The target is a DUF4157 domain-containing protein from Bacteroidota.

Target sequence: MKVKIKEKSLIAKMAAWYMGSKNIAIVFGKTIHLHGVNKNEFMAVEQWVNHELVHVRQYQRYGFFTFLAIYAIESLRKGYYNNRFEVEARIGETTGEKITIH

Starting nanobody, numbered sequentially along the chain: QVQLVESGGGLVQPGGSLRLSCVASGFTYSDKNLKVMGWFRQAPGKEREGLSLISVENPGYTSYSDSVKGRFTISRDNAKNTVYLQMNSLKPEDTAVYYCVAFRGGFLDWSIYWGQGTQVTVSS

Structure prediction before any mutation:
Amino acid sequence: MKVKIKEKSLIAKMAAWYMGSKNIAIVFGKTIHLHGVNKNEFMAVEQWVNHELVHVRQYQRYGFFTFLAIYAIESLRKGYYNNRFEVEARIGETTGEKITIH
Amino acid sequence: QVQLVESGGGLVQPGGSLRLSCVASGFTYSDKNLKVMGWFRQAPGKEREGLSLISVENPGYTSYSDSVKGRFTISRDNAKNTVYLQMNSLKPEDTAVYYCVAFRGGFLDWSIYWGQGTQVTVSS
């Protein structure tokens, strides 16, 4: 699986502003968008990388818009922590696969 | 509000040892989104680099940068939200400001909390 990391992403900057965060990694499709953290700093945190890679796989599994919709519905029903997509991501944090990052 | 306080820095001779501590305060007991704690450092004129990280939910899951592997050991006190970095066989190139870090997960994002840093100087 090929995953792209985009540093100083405008999308991540806008998301960070909207959420009131200083540092963000956010996944859209197969691209991990970074703001406030560079690629080397992000990659040093293997658990963080693995977490975001699960979301990349979820986008691929369900499709971009479908995943956003079902993620939102799940969050409203069970809260963010118990959201099944976040539960899956937490499991993958320590069981992650090797991938090629561009 | 989460605050990270480092201690244990100082001046040491080459080949010596130091133990850094970081106490995280301001957590609520229901904060299940705390993911990772650990250490970064920044040497003069260099970019900040990750050194060692430990998972909060799976404490056996640790990582080390190649530059410190075998010399530094990370550990965590499960009862006290405290993380330690045991630094052995210190070299002049380990001279840097050492930062405690904590990572919290959120809605499709993670937030980073940084300590203020503690100076470690390795010199004769």

All structures and binding outcomes here are computed predictions, and nothing was measured.

## Variant 1: D109S

The binder's Asp109, in CDR3, hydrogen-bonded to target Ser21 and rested against Ile24. With the D109S mutation, predicted affinity rose, making this the best design so far.

Ser109 touched both Ile24 and Ile26 of the target. Binder Ser111 took over the hydrogen bond to Ser21, and binder Ile112 gained a backbone hydrogen bond to target Asn23. A small, neutral side chain probably suits these isoleucines better than a carboxylate, especially with target Glu52 nearby.

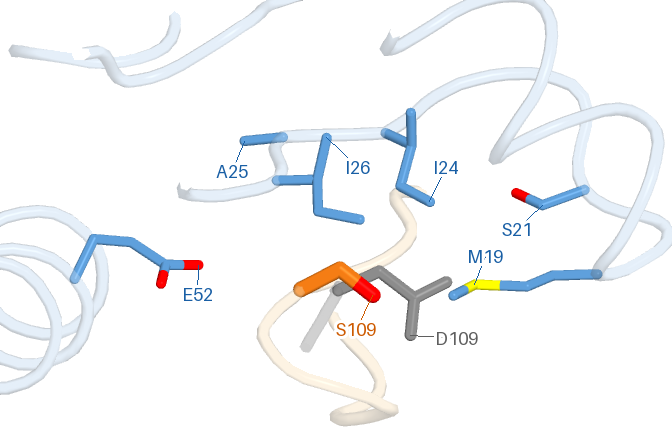
D109S near target Ser21, Ile24, Ile26 and Glu52, with the old side chain gray, the new one orange and target residues blue. Dashes in these pictures mark polar contacts in a single prediction; the text goes by what most predictions agree on, which may be fewer bonds.

## Variant 2: G105Y

Gly105 in CDR3 had no consistent contact with the target. Owing to G105Y, the modelled complex weakened, so glycine stayed.

The tyrosine reached target His51, Tyr81 and Arg90, and other contacts appeared, but binder Val36 and Ile112 lost their contacts with target Gln47 and Val37, respectively. Accommodating a side chain here may have shifted the loop at a cost the added packing could not repay.

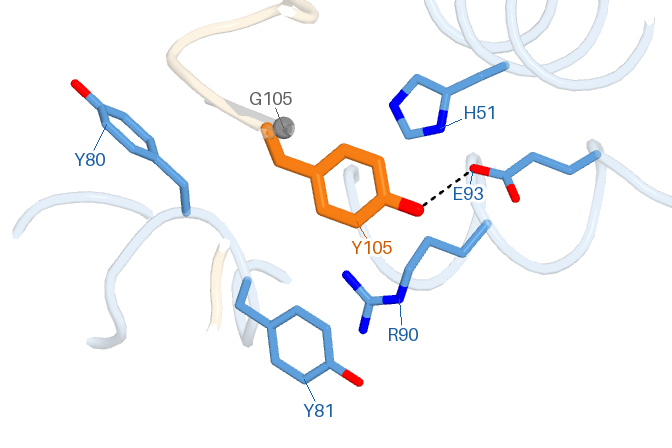
G105Y with target His51, Tyr80, Tyr81, Arg90 and Glu93.

## Variant 3: S109V

Ser109 in CDR3 lay against target Ile24 and Ile26. Once S109V was in the sequence, expected affinity was far lower, and serine was kept.

No reliable bound arrangement emerged, leaving no contacts to interpret. Valine looks like a natural partner for isoleucines, but its branched side chain may be too wide this close to the target strand.

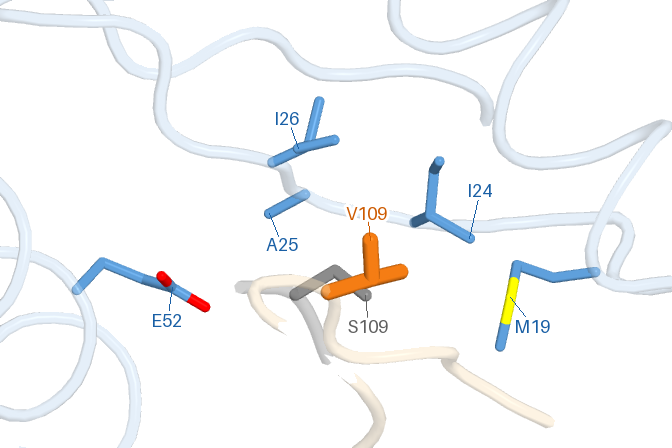
S109V with target Met19, Ile24, Ala25, Ile26 and Glu52.

## Variant 4: L108I

Leu108 in CDR3 sat among target His55, Phe67 and Tyr71, while its backbone hydrogen-bonded to Tyr71 and to the backbone of Val27. In the L108I variant, the predicted interaction was greatly weakened, and the mutation was dropped.

The binder could not be placed with confidence. Since isoleucine matches leucine in size and hydrophobicity, shape is the likely issue: branching next to the backbone could disturb both the packing and the main-chain pairing.

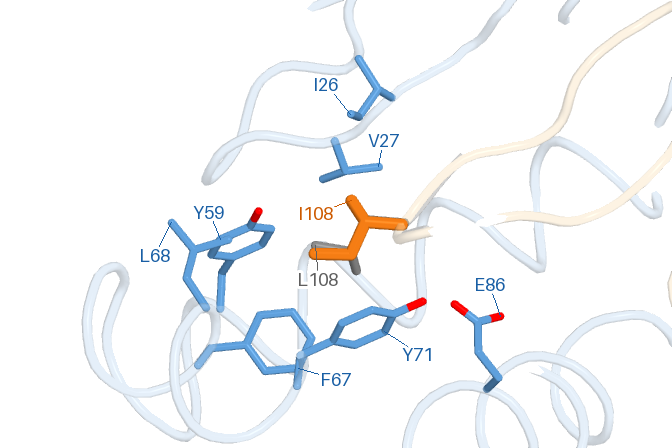
L108I with target Ile26, Val27, Phe67 and Tyr71.

## Variant 5: S109L

S109L replaced the CDR3 serine beside target Ile24 and Ile26 with a longer hydrophobic residue. With this change, computed affinity fell sharply, so Ser109 remained.

Again there was no dependable model of the complex. Leucine branches farther out than valine yet also fared badly, which suggests a general lack of room at this position.

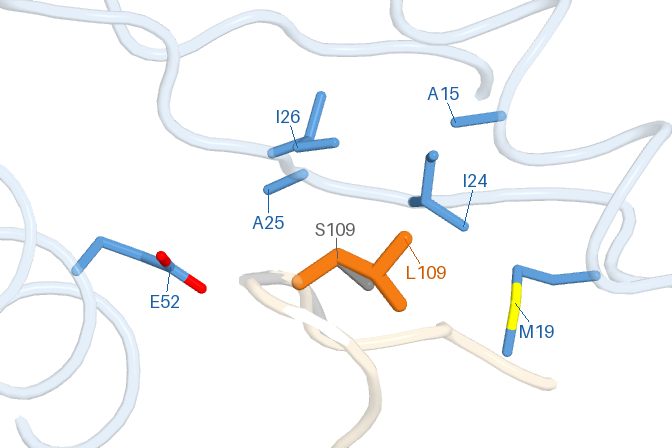
S109L with target Ala15, Met19, Ile24 and Ile26.

## Variant 6: K35R

Lys35 in CDR1 formed a salt bridge with target Glu93 while lying near the positive charge of Arg90. Owing to K35R, the predicted complex strengthened, and the mutation was carried forward with D109S.

Arg35 kept the salt bridge and now also packed against Arg90. Binder Asn33, Phe107 and Leu108 gained contacts with target Tyr80, Ser75 and Glu86, respectively, although binder Glu57 lost its bonds to Tyr81 and Arg90. Flat guanidinium groups can stack despite their like charges, which may explain the preference.

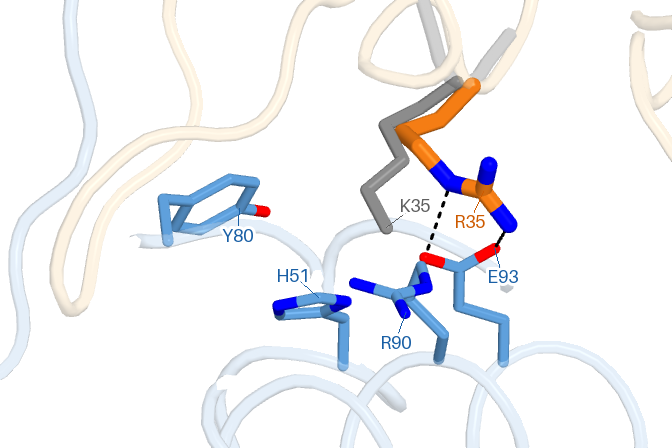
K35R with target His51, Tyr80, Arg90 and Glu93.

## Variant 7: R35H

The binder's new Arg35 paired with target Glu93 and leaned on Arg90. Once R35H was introduced, predicted affinity was lower, and arginine was retained.

His35 hydrogen-bonded to target Tyr80 and Glu93 and touched Arg90, and binder Glu57 recovered its bonds. However, the salt bridge to Glu93 was gone, and CDR3 lost contacts with target Ser75, Tyr80 and Glu86. A shorter, mostly neutral ring seems an incomplete substitute for arginine's reach and charge.

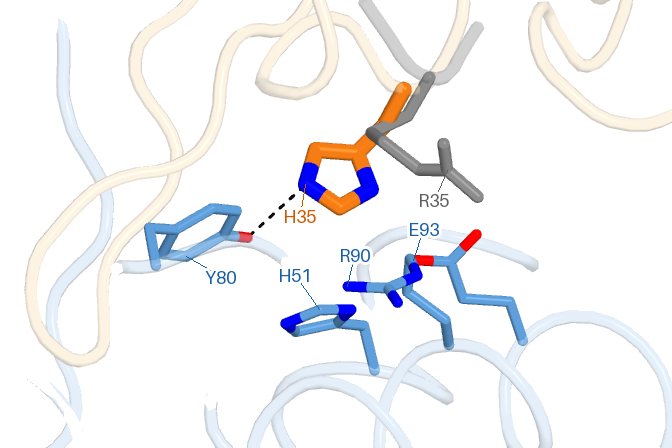
R35H with target His51, Tyr80, Arg90 and Glu93.

## Variant 8: S111P

Ser111 in CDR3 supplied a hydrogen bond to target Ser21. In the S111P variant, the modelled interaction was much weaker, so serine stayed.

Proline touched target Met19 instead, and backbone hydrogen bonds from binder Trp110 to target Glu52 and from binder Ile112 to target Asn23 disappeared. Proline lacks both a hydroxyl and an amide hydrogen, and its rigid ring probably distorted this stretch more than new contacts elsewhere could offset.

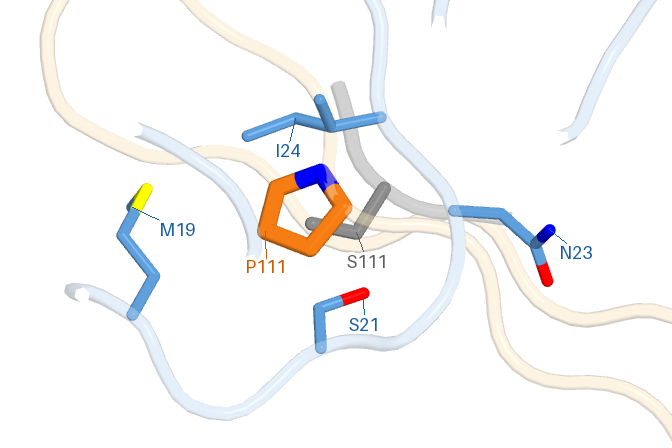
S111P with target Met19, Ser21, Asn23 and Ile24.

## Variant 9: F103L

Phe103 in CDR3 packed against Val45 and Trp48 of the target. When the binder was modified through F103L, its predicted affinity rose substantially. The best design so far now carried D109S, K35R and F103L.

Leu103 kept the same partners, and the binder's framework Trp114 gained contact with target Glu41. Leucine may fill this hydrophobic spot with less crowding than a rigid ring, letting the neighboring framework settle against the target.

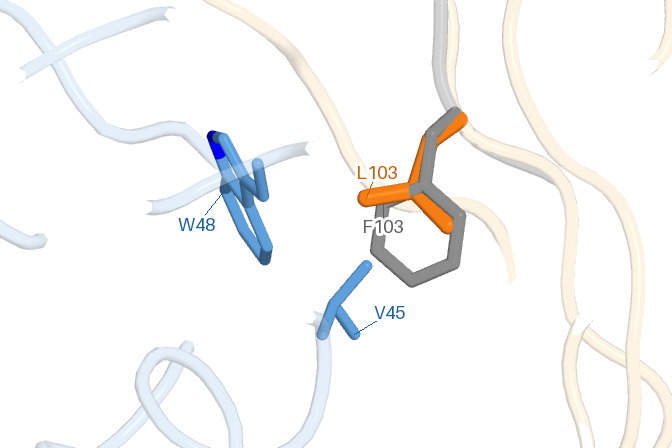
F103L with target Val45 and Trp48.

## Variant 10: K32M

Lys32 in CDR1 lay against target Tyr81. With K32M, the complex was predicted to be about as stable as before, and the mutation was not adopted.

Met32 touched the same tyrosine, with no changes elsewhere. This contact probably relies on the long nonpolar stretch that both side chains offer, with little role for charge.

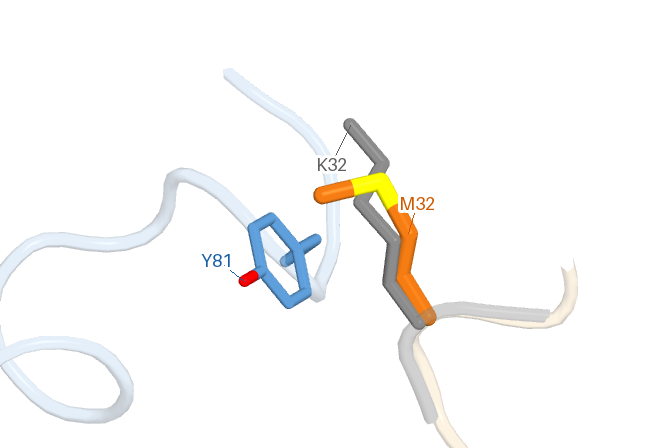
K32M beside target Tyr81.

## Variant 11: I54H

Ile54 in CDR2 only grazed target Gln47. Once I54H was in place, expected affinity was essentially unchanged, so isoleucine stayed.

Histidine was just as peripheral. The neighboring binder Ser55 gained a hydrogen bond to Gln47 without evident benefit, and position 54 itself seems to contribute little to the interface.

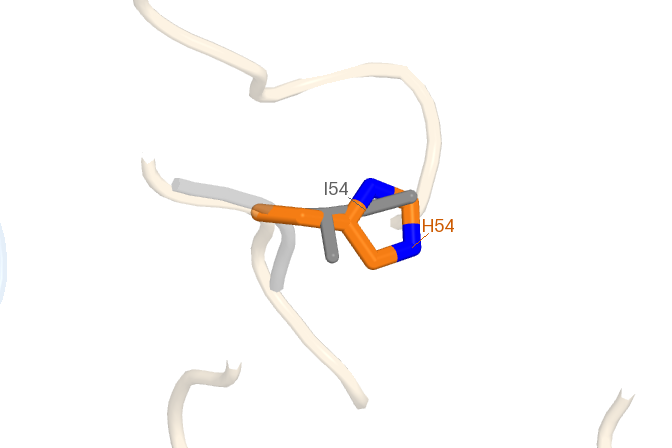
I54H, with no target residue close enough to be drawn.

## Variant 12: L108Y

Binder Leu108 was nestled against target His55, Phe67 and Tyr71, with backbone hydrogen bonds to Val27, Tyr71 and Glu86. In the L108Y variant, the computed interaction was severely weakened, and leucine was kept.

Tyr108 touched target Ile26 and Tyr71 and hydrogen-bonded to Tyr59, but gave up His55, Phe67 and the backbone bonds. Binder Trp110 also lost its bond to target Glu52. The larger ring probably pushed the loop out of position.

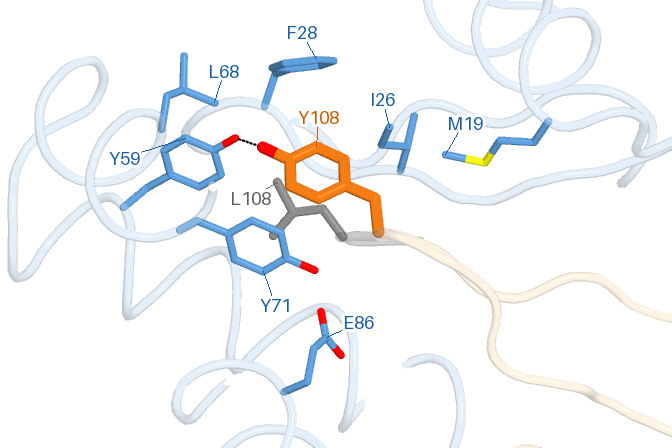
L108Y with target Ile26, Tyr59, Tyr71 and Glu86.

## Variant 13: L108D

L108D put a short, charged side chain where the CDR3 leucine had met target His55, Phe67 and Tyr71. Through this mutation, predicted affinity fell steeply, and the best design so far was unchanged.

Of those partners Asp108 kept only Tyr71, and its backbone hydrogen bonds vanished. Binder Ser109 also lost contact with target Ile26. Burying a carboxylate among aromatic rings is costly, which likely loosened the segment.

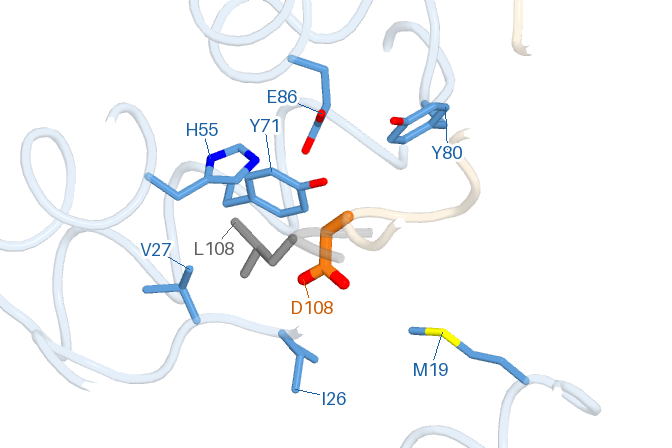
L108D with target Ile26, Val27, His55, Tyr71 and Glu86.

## Variant 14: G105V

In the best design so far, Gly105 of CDR3 just brushed target Tyr80. Owing to G105V, the modelled complex weakened greatly, so glycine was again retained.

Val105 packed against target His51 and Tyr80 with nothing lost elsewhere, so the contacts do not explain the drop. The loop may need a backbone conformation that is easy for glycine, harder for tyrosine and especially awkward for beta-branched valine.

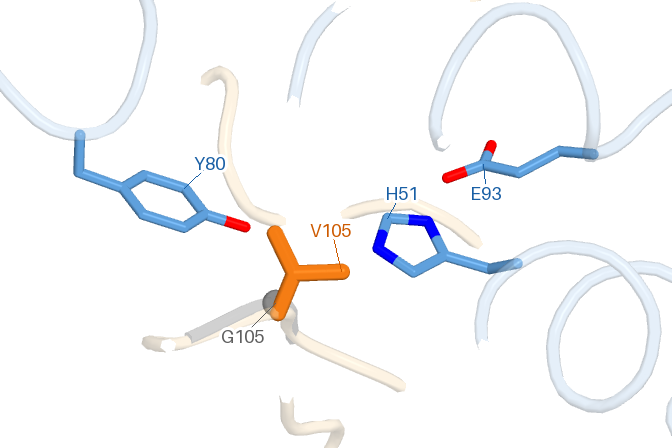
G105V with target His51, Tyr80 and Glu93.

## Variant 15: L103A

Leu103 in CDR3 covered target Val45 and Trp48. Once L103A was in the sequence, predicted affinity was much lower, and leucine stayed.

Alanine made no lasting contact with the target. Its methyl group was presumably too short to reach the patch, leaving leucine as the best fit among the residues tried here.

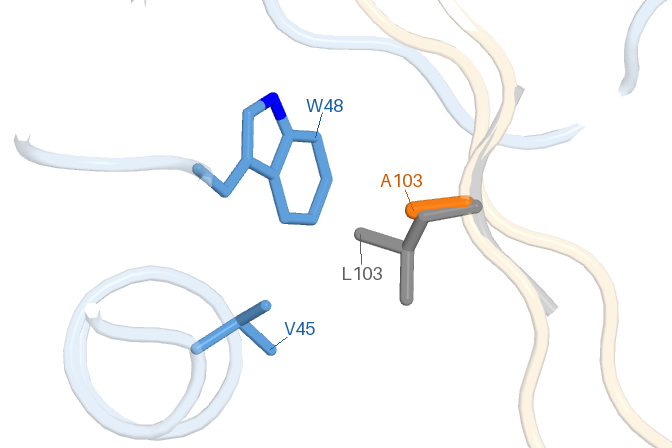
L103A with target Val45 and Trp48.

## Variant 16: W110T

Trp110 in CDR3 spanned target Gln47, Trp48, His51 and Glu93, and its backbone hydrogen-bonded to Ala25 and Glu52. In the W110T variant, the predicted interaction was weakened, so tryptophan was kept.

Thr110 preserved the backbone bonds and added a hydrogen bond to Glu52, but packed only against Trp48. Losing the broad indole surface probably caused the decline, while the intact backbone pairing may have limited it.

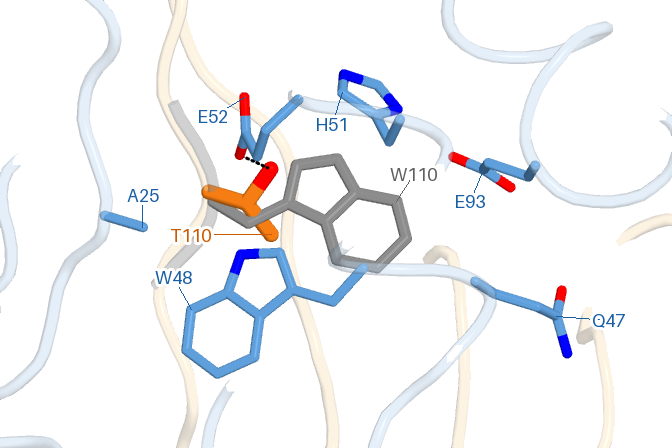
W110T with target Ala25, Gln47, Trp48, His51, Glu52 and Glu93.

## What this target wants from a binder

The best design overall combined K35R, F103L and D109S, and was predicted to bind far better than the starting nanobody.

Final sequence: QVQLVESGGGLVQPGGSLRLSCVASGFTYSDKNLRVMGWFRQAPGKEREGLSLISVENPGYTSYSDSVKGRFTISRDNAKNTVYLQMNSLKPEDTAVYYCVALRGGFLSWSIYWGQGTQVTVSS

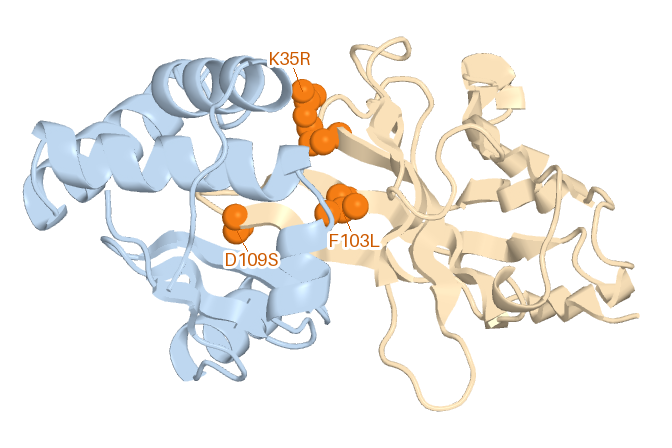
The whole final complex, with the target pale blue, the binder pale orange and the K35R, F103L and D109S side chains as orange spheres.

The predictions favored an interface carried by CDR3, with the backbones of binder Leu108, Trp110 and Ile112 paired to target Val27, Ala25 and Asn23. Along that stretch of the binder, they preferred leucine at 108 for the aromatic pocket, a small neutral serine at 109, a broad tryptophan at 110 and a hydrogen-bonding serine at 111. They also favored a medium-sized hydrophobic residue at 103, glycine at 105 and, in CDR1, arginine at 35 facing target Arg90 and Glu93. Binder positions 32 and 54 each tolerated the one substitution tried.

The changes to avoid, by these predictions, were hydrophobic bulk at 109, altered branching, a large ring or a negative charge at 108, proline at 111, valine or tyrosine at 105, histidine at 35, and very small replacements at 103 or 110. Extra contacts alone were a poor guide, and side chains that fitted without disturbing the backbone pairing appeared to matter more.